# Substitutions in a nanobody against a Thermanaerovibrio DUF503 protein

The target, a DUF503 domain-containing protein: MTARGWIGYLKVDLLSSSFQTLKDRRSWIRSTLDQARGKFNVSVGDLSPDGAVTRVTLCFALAGSSSSDVEGRLGSLRSLVSRMAEDHGLEVLDFWEEVLCDDDI

The starting nanobody: QVQLQESGGGLVQSGGSLRLSCAASRNISDFVLMGWYRQAPGNQRELVASINSRGRAYYVDSVKGRFTISRDIAENTVYLQMNSLNPEDTAVYYCKGVLLYDNVVYEYWGKGTQVTVSS

The site combines strand residues Leu15, Arg55, Glu91 and Leu93 of the target with its Ser17 loop and a helical stretch, Glu86 to His88. The binder's CDR1 and CDR3 cover the leucines, its framework meets the loop, and CDR2 faces Ser17, Glu91 and the helix. Numbering is sequential along each chain rather than by an antibody scheme.

All structures and binding effects here, however plausible, are computed rather than measured. Each mutant is compared with the template, meaning the best design so far.

## Ser50Ala+Arg54Met

With Ser50Ala+Arg54Met, predicted affinity falls sharply. In the template, Ser50 hydrogen-bonds to target Ser17, and Arg54 forms a salt bridge with target Glu91. Neither nonpolar replacement can supply those interactions, which may explain the loss, though the mutant has no reliable pose to inspect.

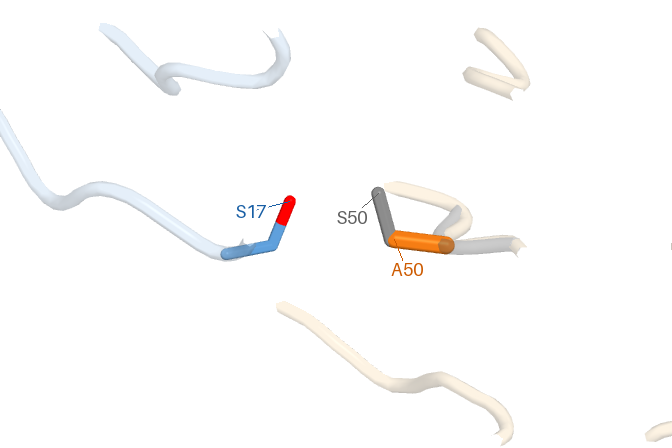
Ser50Ala overlaid on the template pose near target Ser17, with the old side chain gray, the new one orange and target residues blue. The close-ups each come from a single predicted structure, whose polar contacts are dashed; the text counts only contacts that most of the models share.

## Val32Ala+Tyr58Ser

The binder with Val32Ala+Tyr58Ser is expected to bind less avidly than the template. Binder Val32 rests against target Leu93, and Tyr58 covers target Asp87, His88 and Gly89. The mutant's placement is uncertain, but shortening both side chains presumably sacrifices packing.

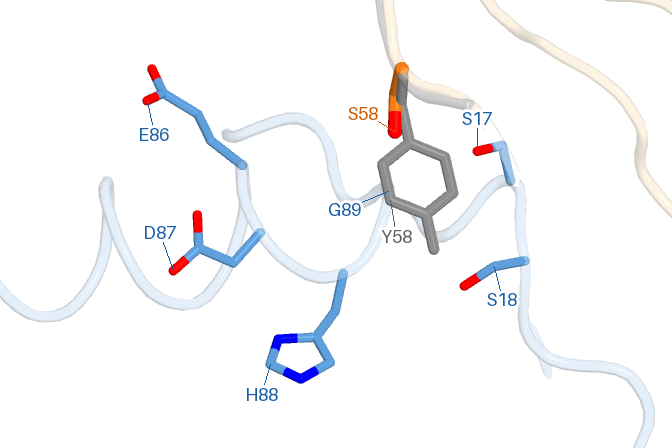
Tyr58Ser overlaid on the template pose, beside target Asp87, His88 and Gly89.

## Ser50Asp+Asn52His+Arg56Leu

Modelled binding by Ser50Asp+Asn52His+Arg56Leu trails far behind the template's. The original residues hydrogen-bond to target Ser17 and Glu91 and form a salt bridge with target Glu86, respectively. Disturbing all three may be too costly, and no convincing complex emerges.

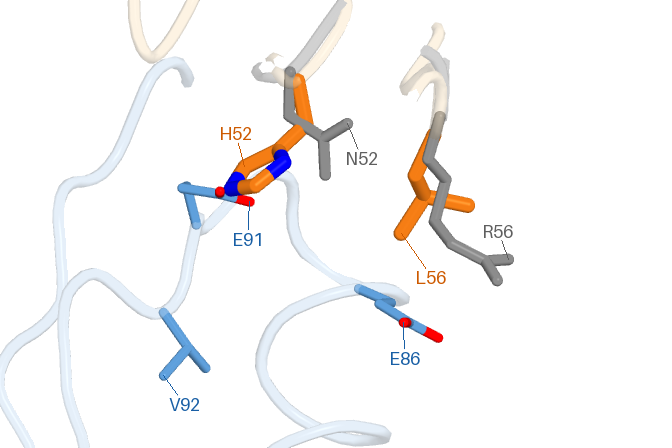
Asn52His+Arg56Leu overlaid on the template pose, near target Glu86 and Glu91.

## Arg54Lys+Val98Ser+Leu100Phe

Set against the template, Arg54Lys+Val98Ser+Leu100Phe is predicted to bind far better. Binder Lys54 gives up the salt bridge to target Glu91, and Ser98 only grazes target Leu15, where valine packs. Phe100, like leucine, lies against target Leu93. Its broad ring may cover that hydrophobic side chain better, but no substitution is isolated, so the credit stays shared. All three carry forward in the new template.

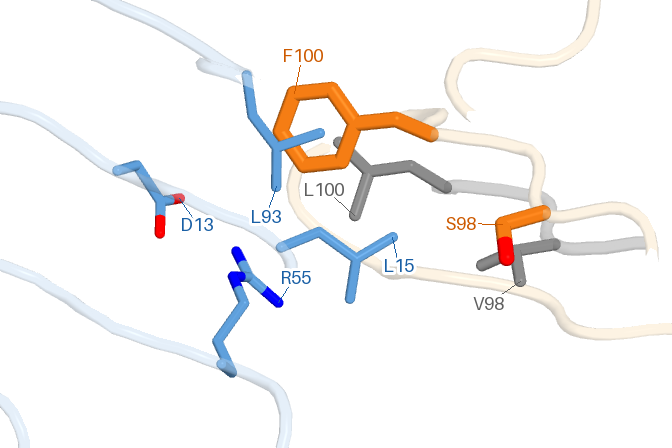
Leu100Phe+Val98Ser, with target Asp13, Leu15, Arg55 and Leu93.

## Arg56Trp+Phe100Ile

According to the model, Arg56Trp+Phe100Ile likely diminishes binding. Binder Trp56 still leans on target Glu86 but cannot keep arginine's salt bridge. The smaller, branched Ile100 scarcely reaches target Leu93. Either loss could contribute.

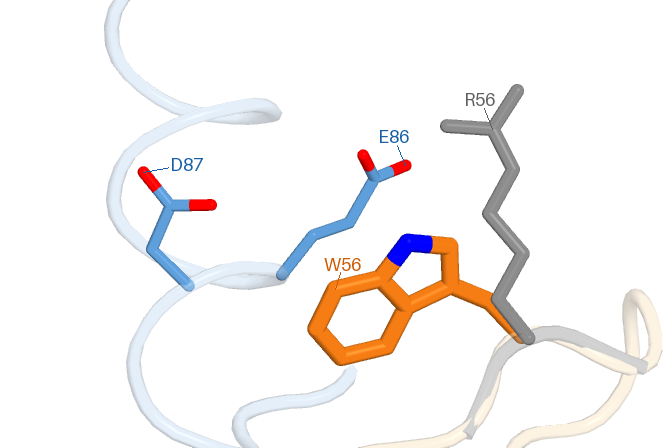
Arg56Trp beside target Glu86 and Asp87.

## Leu33Arg+Phe100Trp

With Leu33Arg+Phe100Trp, computed affinity drops steeply. Binder Leu33 nestles among target Leu15, Ser17 and Glu91. Arginine would bring charge into that partly hydrophobic spot, while tryptophan would need extra room over target Leu93. Without a dependable pose, both explanations remain guesses.

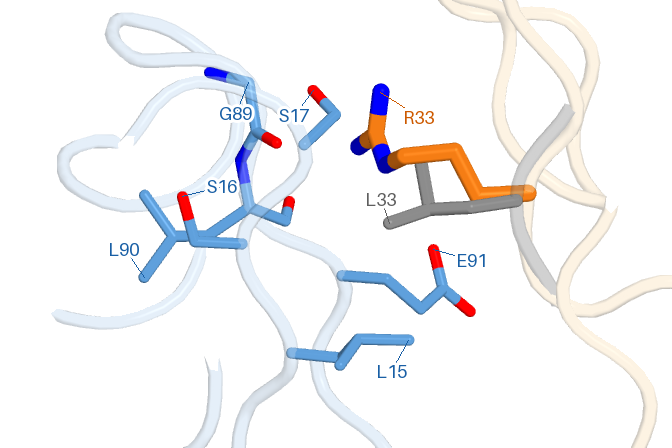
Leu33Arg overlaid on the template pose, among target Leu15, Ser17 and Glu91.

## Ser50Leu+Tyr58Arg

The Ser50Leu+Tyr58Arg binder is expected to hold the target much less avidly than the template does. Leucine lacks the hydroxyl that bonds to target Ser17, and flexible arginine replaces the flat ring lying on the target's helix. Both could spoil the fit, although the mutant cannot be placed reliably.

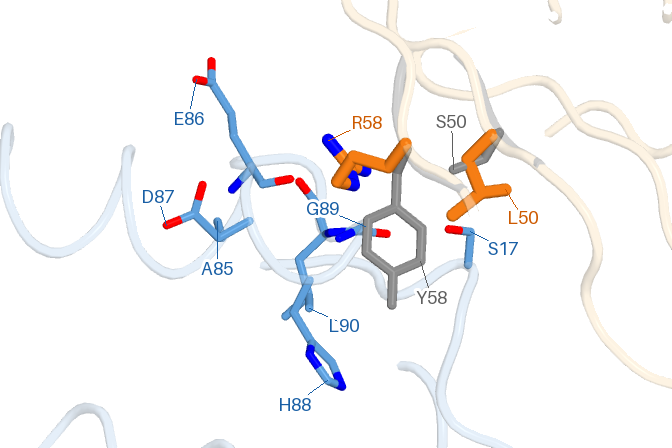
Ser50Leu+Tyr58Arg overlaid on the template pose, with target Ser17, Asp87 and His88.

## Leu33Arg+Ser53Glu

Predicted binding by Leu33Arg+Ser53Glu falls far short of the template's. The binder again loses Leu33, while Ser53, which just brushes target Glu91, becomes a potentially repelling acid. No clear pose results. Two large losses now share Arg33, casting suspicion on it without isolating it.

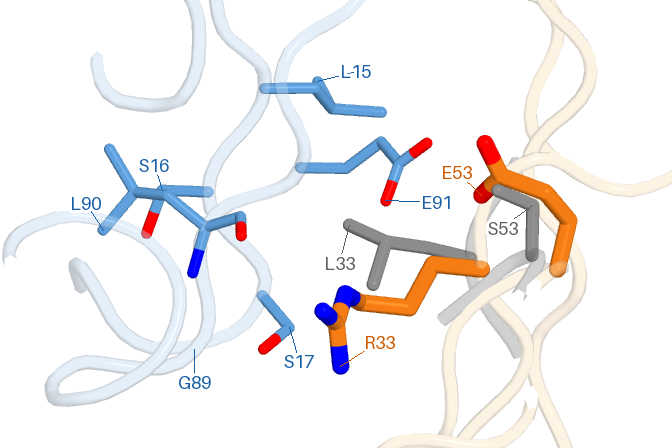
Leu33Arg+Ser53Glu overlaid on the template pose, near target Leu15, Ser17 and Glu91.

## Ser50Gly+Ser53Trp+Tyr58Glu

Compared with the template, Ser50Gly+Ser53Trp+Tyr58Glu is computed to bind far worse. It removes the hydroxyl facing target Ser17, adds bulk near target Glu91, and swaps the ring beside target Asp87 for a like charge. Any of these could hurt, and the bound geometry is unresolved.

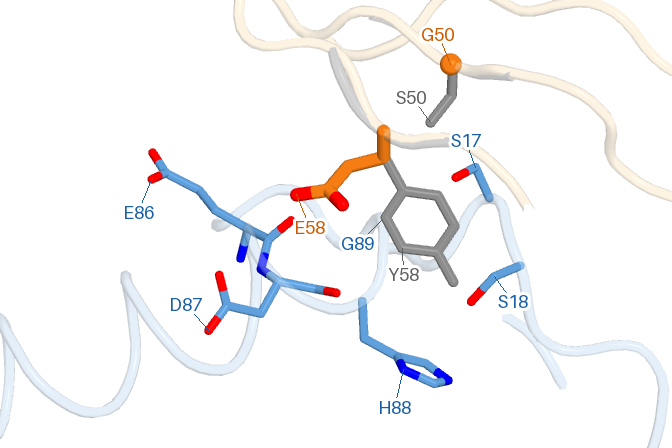
Ser50Gly+Tyr58Glu overlaid on the template pose, with target Ser17, Glu86 and Asp87.

## Tyr58Gln+Asn103Gln

The model suggests that Tyr58Gln+Asn103Gln likely weakens binding. The nanobody adopts a different pose: its Gln58 leaves tyrosine's patch to hydrogen-bond with target Arg78 and touch target Phe95. Binder residue 103 trades glancing contact with target Asp13 and Arg55 for a backbone hydrogen bond to target Thr54. These contacts apparently do not replace the original packing.

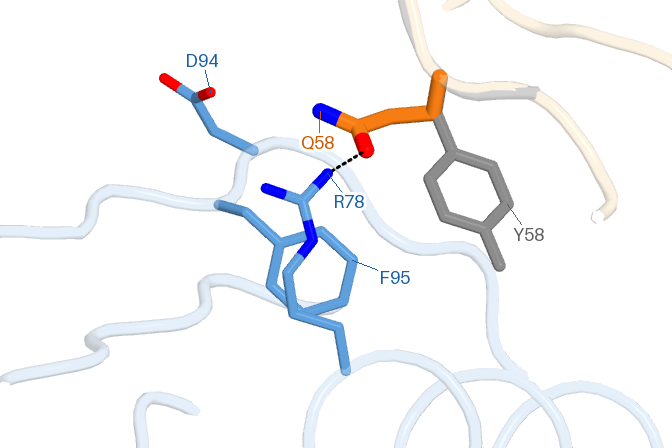
Tyr58Gln near target Arg78, Asp94 and Phe95, with the template overlaid on the new pose.

## Asn52Asp+Arg56His

With Asn52Asp+Arg56His, predicted affinity rises. The local contacts do not explain this: binder His56 stays against target Glu86 without the salt bridge, and Asp52 puts negative charge near target Glu86 and Glu91, where asparagine simply packs against the latter.

Elsewhere, binder Ser53 gains a backbone hydrogen bond to target Glu91, while framework Arg45 loses one to target Gln20. Perhaps CDR2 seats better overall. Both substitutions join the template.

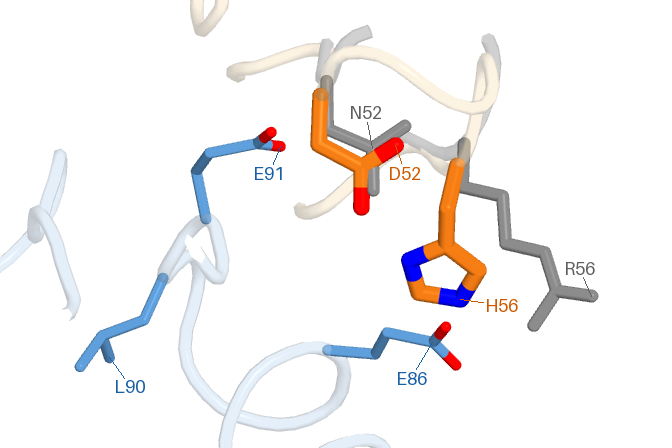
Asn52Asp+Arg56His, with target Glu86, Leu90 and Glu91.

## Leu33Trp+Asp52His+Ser53Tyr

The binder with Leu33Trp+Asp52His+Ser53Tyr is predicted to bind less avidly than the new template. Its pose changes, with Trp33 leaving target Leu15 and Ser17 to lie on Glu91, Val92 and Phe95. Binder His52 hydrogen-bonds to the target's Leu93 backbone, and Tyr53 bonds to target Asp94 instead of Glu91. The larger rings may not fit the original arrangement.

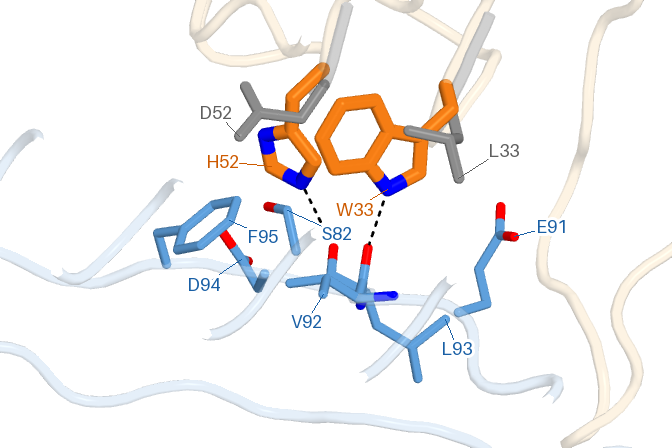
Leu33Trp+Asp52His along target Glu91 to Phe95, with the template overlaid on the new pose.

## Val32Pro+Leu33Ala+Ser53Asp

Computed binding by Val32Pro+Leu33Ala+Ser53Asp lags far behind the template's. Proline may distort CDR1 where valine meets target Glu91 and Leu93, and alanine offers little of leucine's packing surface. Aspartate could repel target Glu91, serine's hydrogen-bond partner. There is no trustworthy structure to check these ideas against.

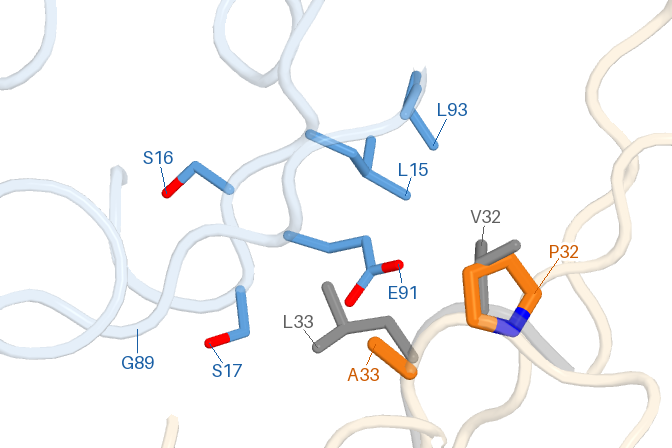
Val32Pro+Leu33Ala overlaid on the template pose, with target Leu15, Glu91 and Leu93.

## Val32Met+Asp52Tyr+Asn103Leu

Weighed against the template, Val32Met+Asp52Tyr+Asn103Leu is predicted to bind much worse. Binder Asn103 has only marginal contact with target Asp13 and Arg55, whereas the other two substitutions add bulk around target Glu91. Crowding there is plausible, but the mutant settles into no definite pose.

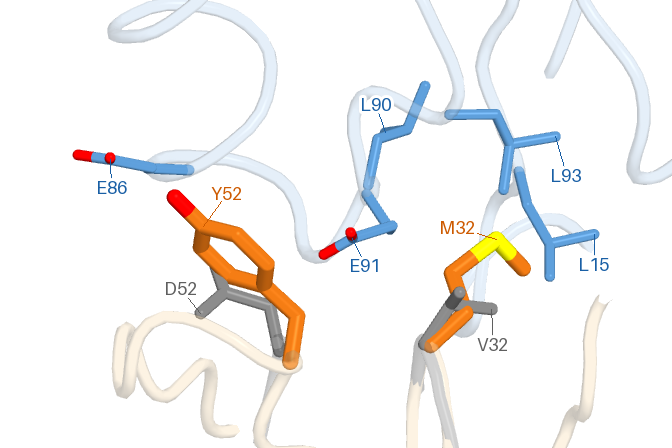
Val32Met+Asp52Tyr overlaid on the template pose, near target Glu86, Glu91 and Leu93.

## Leu33Tyr+Ser50Phe+Tyr58Leu

Going by the model, Leu33Tyr+Ser50Phe+Tyr58Leu likely reduces binding severely. Two aromatic rings would crowd target Ser17, removing its bond to binder Ser50, while the ring spanning target Ser18 and Asp87 to Gly89 disappears. This is inferred from the template, since the mutant's placement is uncertain.

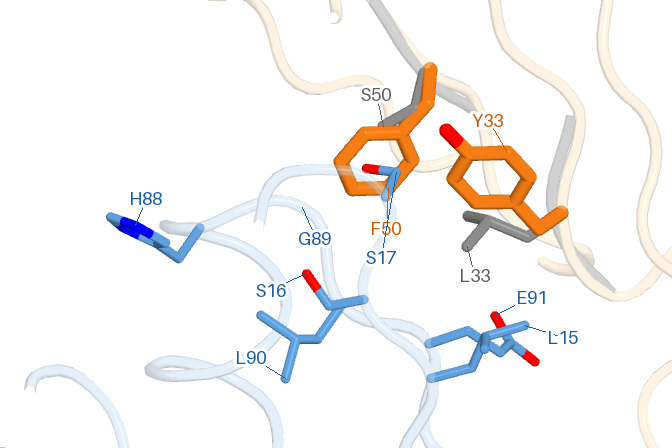
Leu33Tyr+Ser50Phe overlaid on the template pose, around target Leu15, Ser17 and Glu91.

## Leu33Ile+Tyr58Leu+Ser98Ala

With Leu33Ile+Tyr58Leu+Ser98Ala, modelled affinity falls a long way. Binder Ile33 merely skims leucine's partners, and Leu58 keeps only target Gly89 from tyrosine's patch. Ala98, like serine, hardly meets target Leu15. The thinner packing at 33 and 58 suggests that shape matters beyond hydrophobicity.

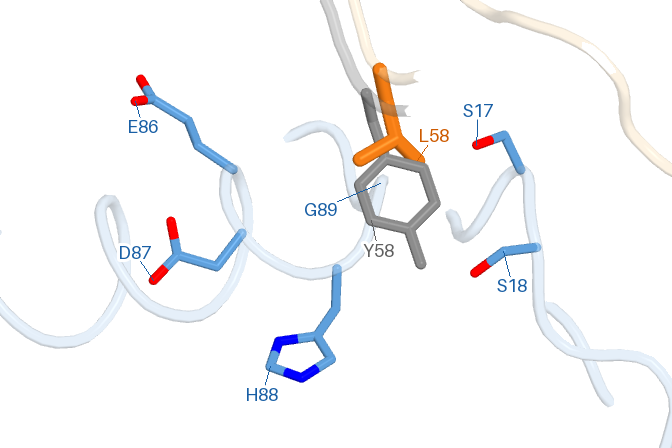
Tyr58Leu, with target Ser18, Asp87, His88 and Gly89.

## Leu33Gln+Asn103Thr

The Leu33Gln+Asn103Thr binder is expected to bind far less avidly than the template. Its Gln33 retains contact with target Leu15 and Ser17 but loses Glu91, while Thr103 gains a backbone hydrogen bond to target Arg55. Placing a polar amide against target Leu15 may cost more than that bond returns.

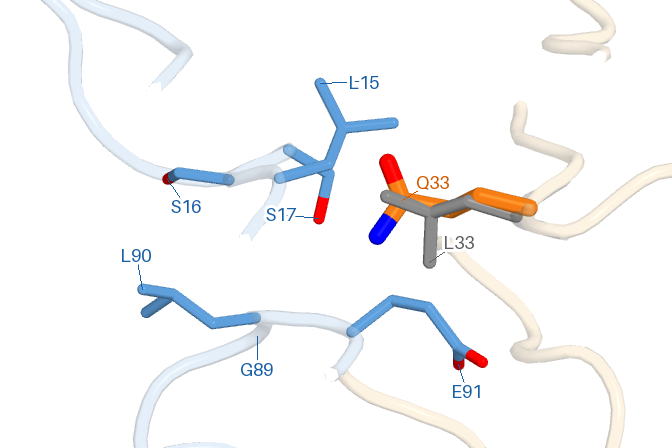
Leu33Gln among target Leu15, Ser17 and Glu91.

## The best design and what the target favors

The best design carries Asn52Asp+Arg54Lys+Arg56His+Val98Ser+Leu100Phe. It has a confidently modelled interface and is predicted to bind far better than the starting nanobody.

Its sequence: QVQLQESGGGLVQSGGSLRLSCAASRNISDFVLMGWYRQAPGNQRELVASIDSKGHAYYVDSVKGRFTISRDIAENTVYLQMNSLNPEDTAVYYCKGSLFYDNVVYEYWGKGTQVTVSS

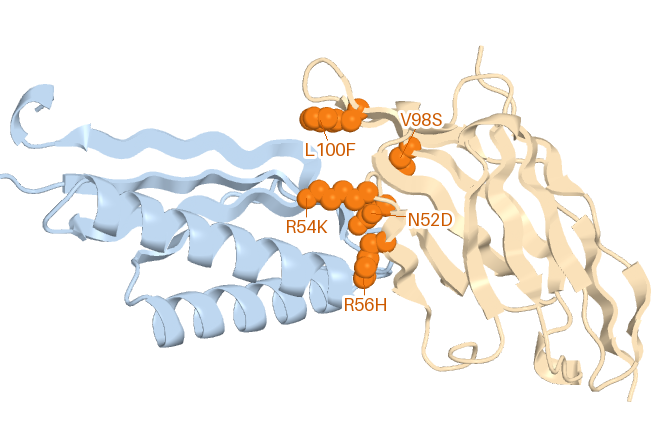
The whole final complex, with the target pale blue, the binder pale orange and side chains that differ from the start as orange spheres.

The predictions favor well-fitted hydrophobic side chains over the target's strands: binder Leu33 and Val105 on target Leu15, and binder Val32 and Phe100 on target Leu93. They also favor a small hydroxyl at binder position 50 for target Ser17, and tyrosine at 58 across target Asp87 to Gly89. Framework Tyr37 and Leu47 hold the target's loop, though they, like Val105, are never varied.

Near target Glu86 and Glu91, salt bridges appear dispensable: the preferred binder has Asp52 and His56, with Ser53 supplying hydrogen bonds. Because substitutions always come in groups, these positional preferences are inferences. On that evidence, the predictions argue against replacing binder Leu33, Ser50, Tyr58 or Phe100, and against large rings at 52 or 53 and acids at 53.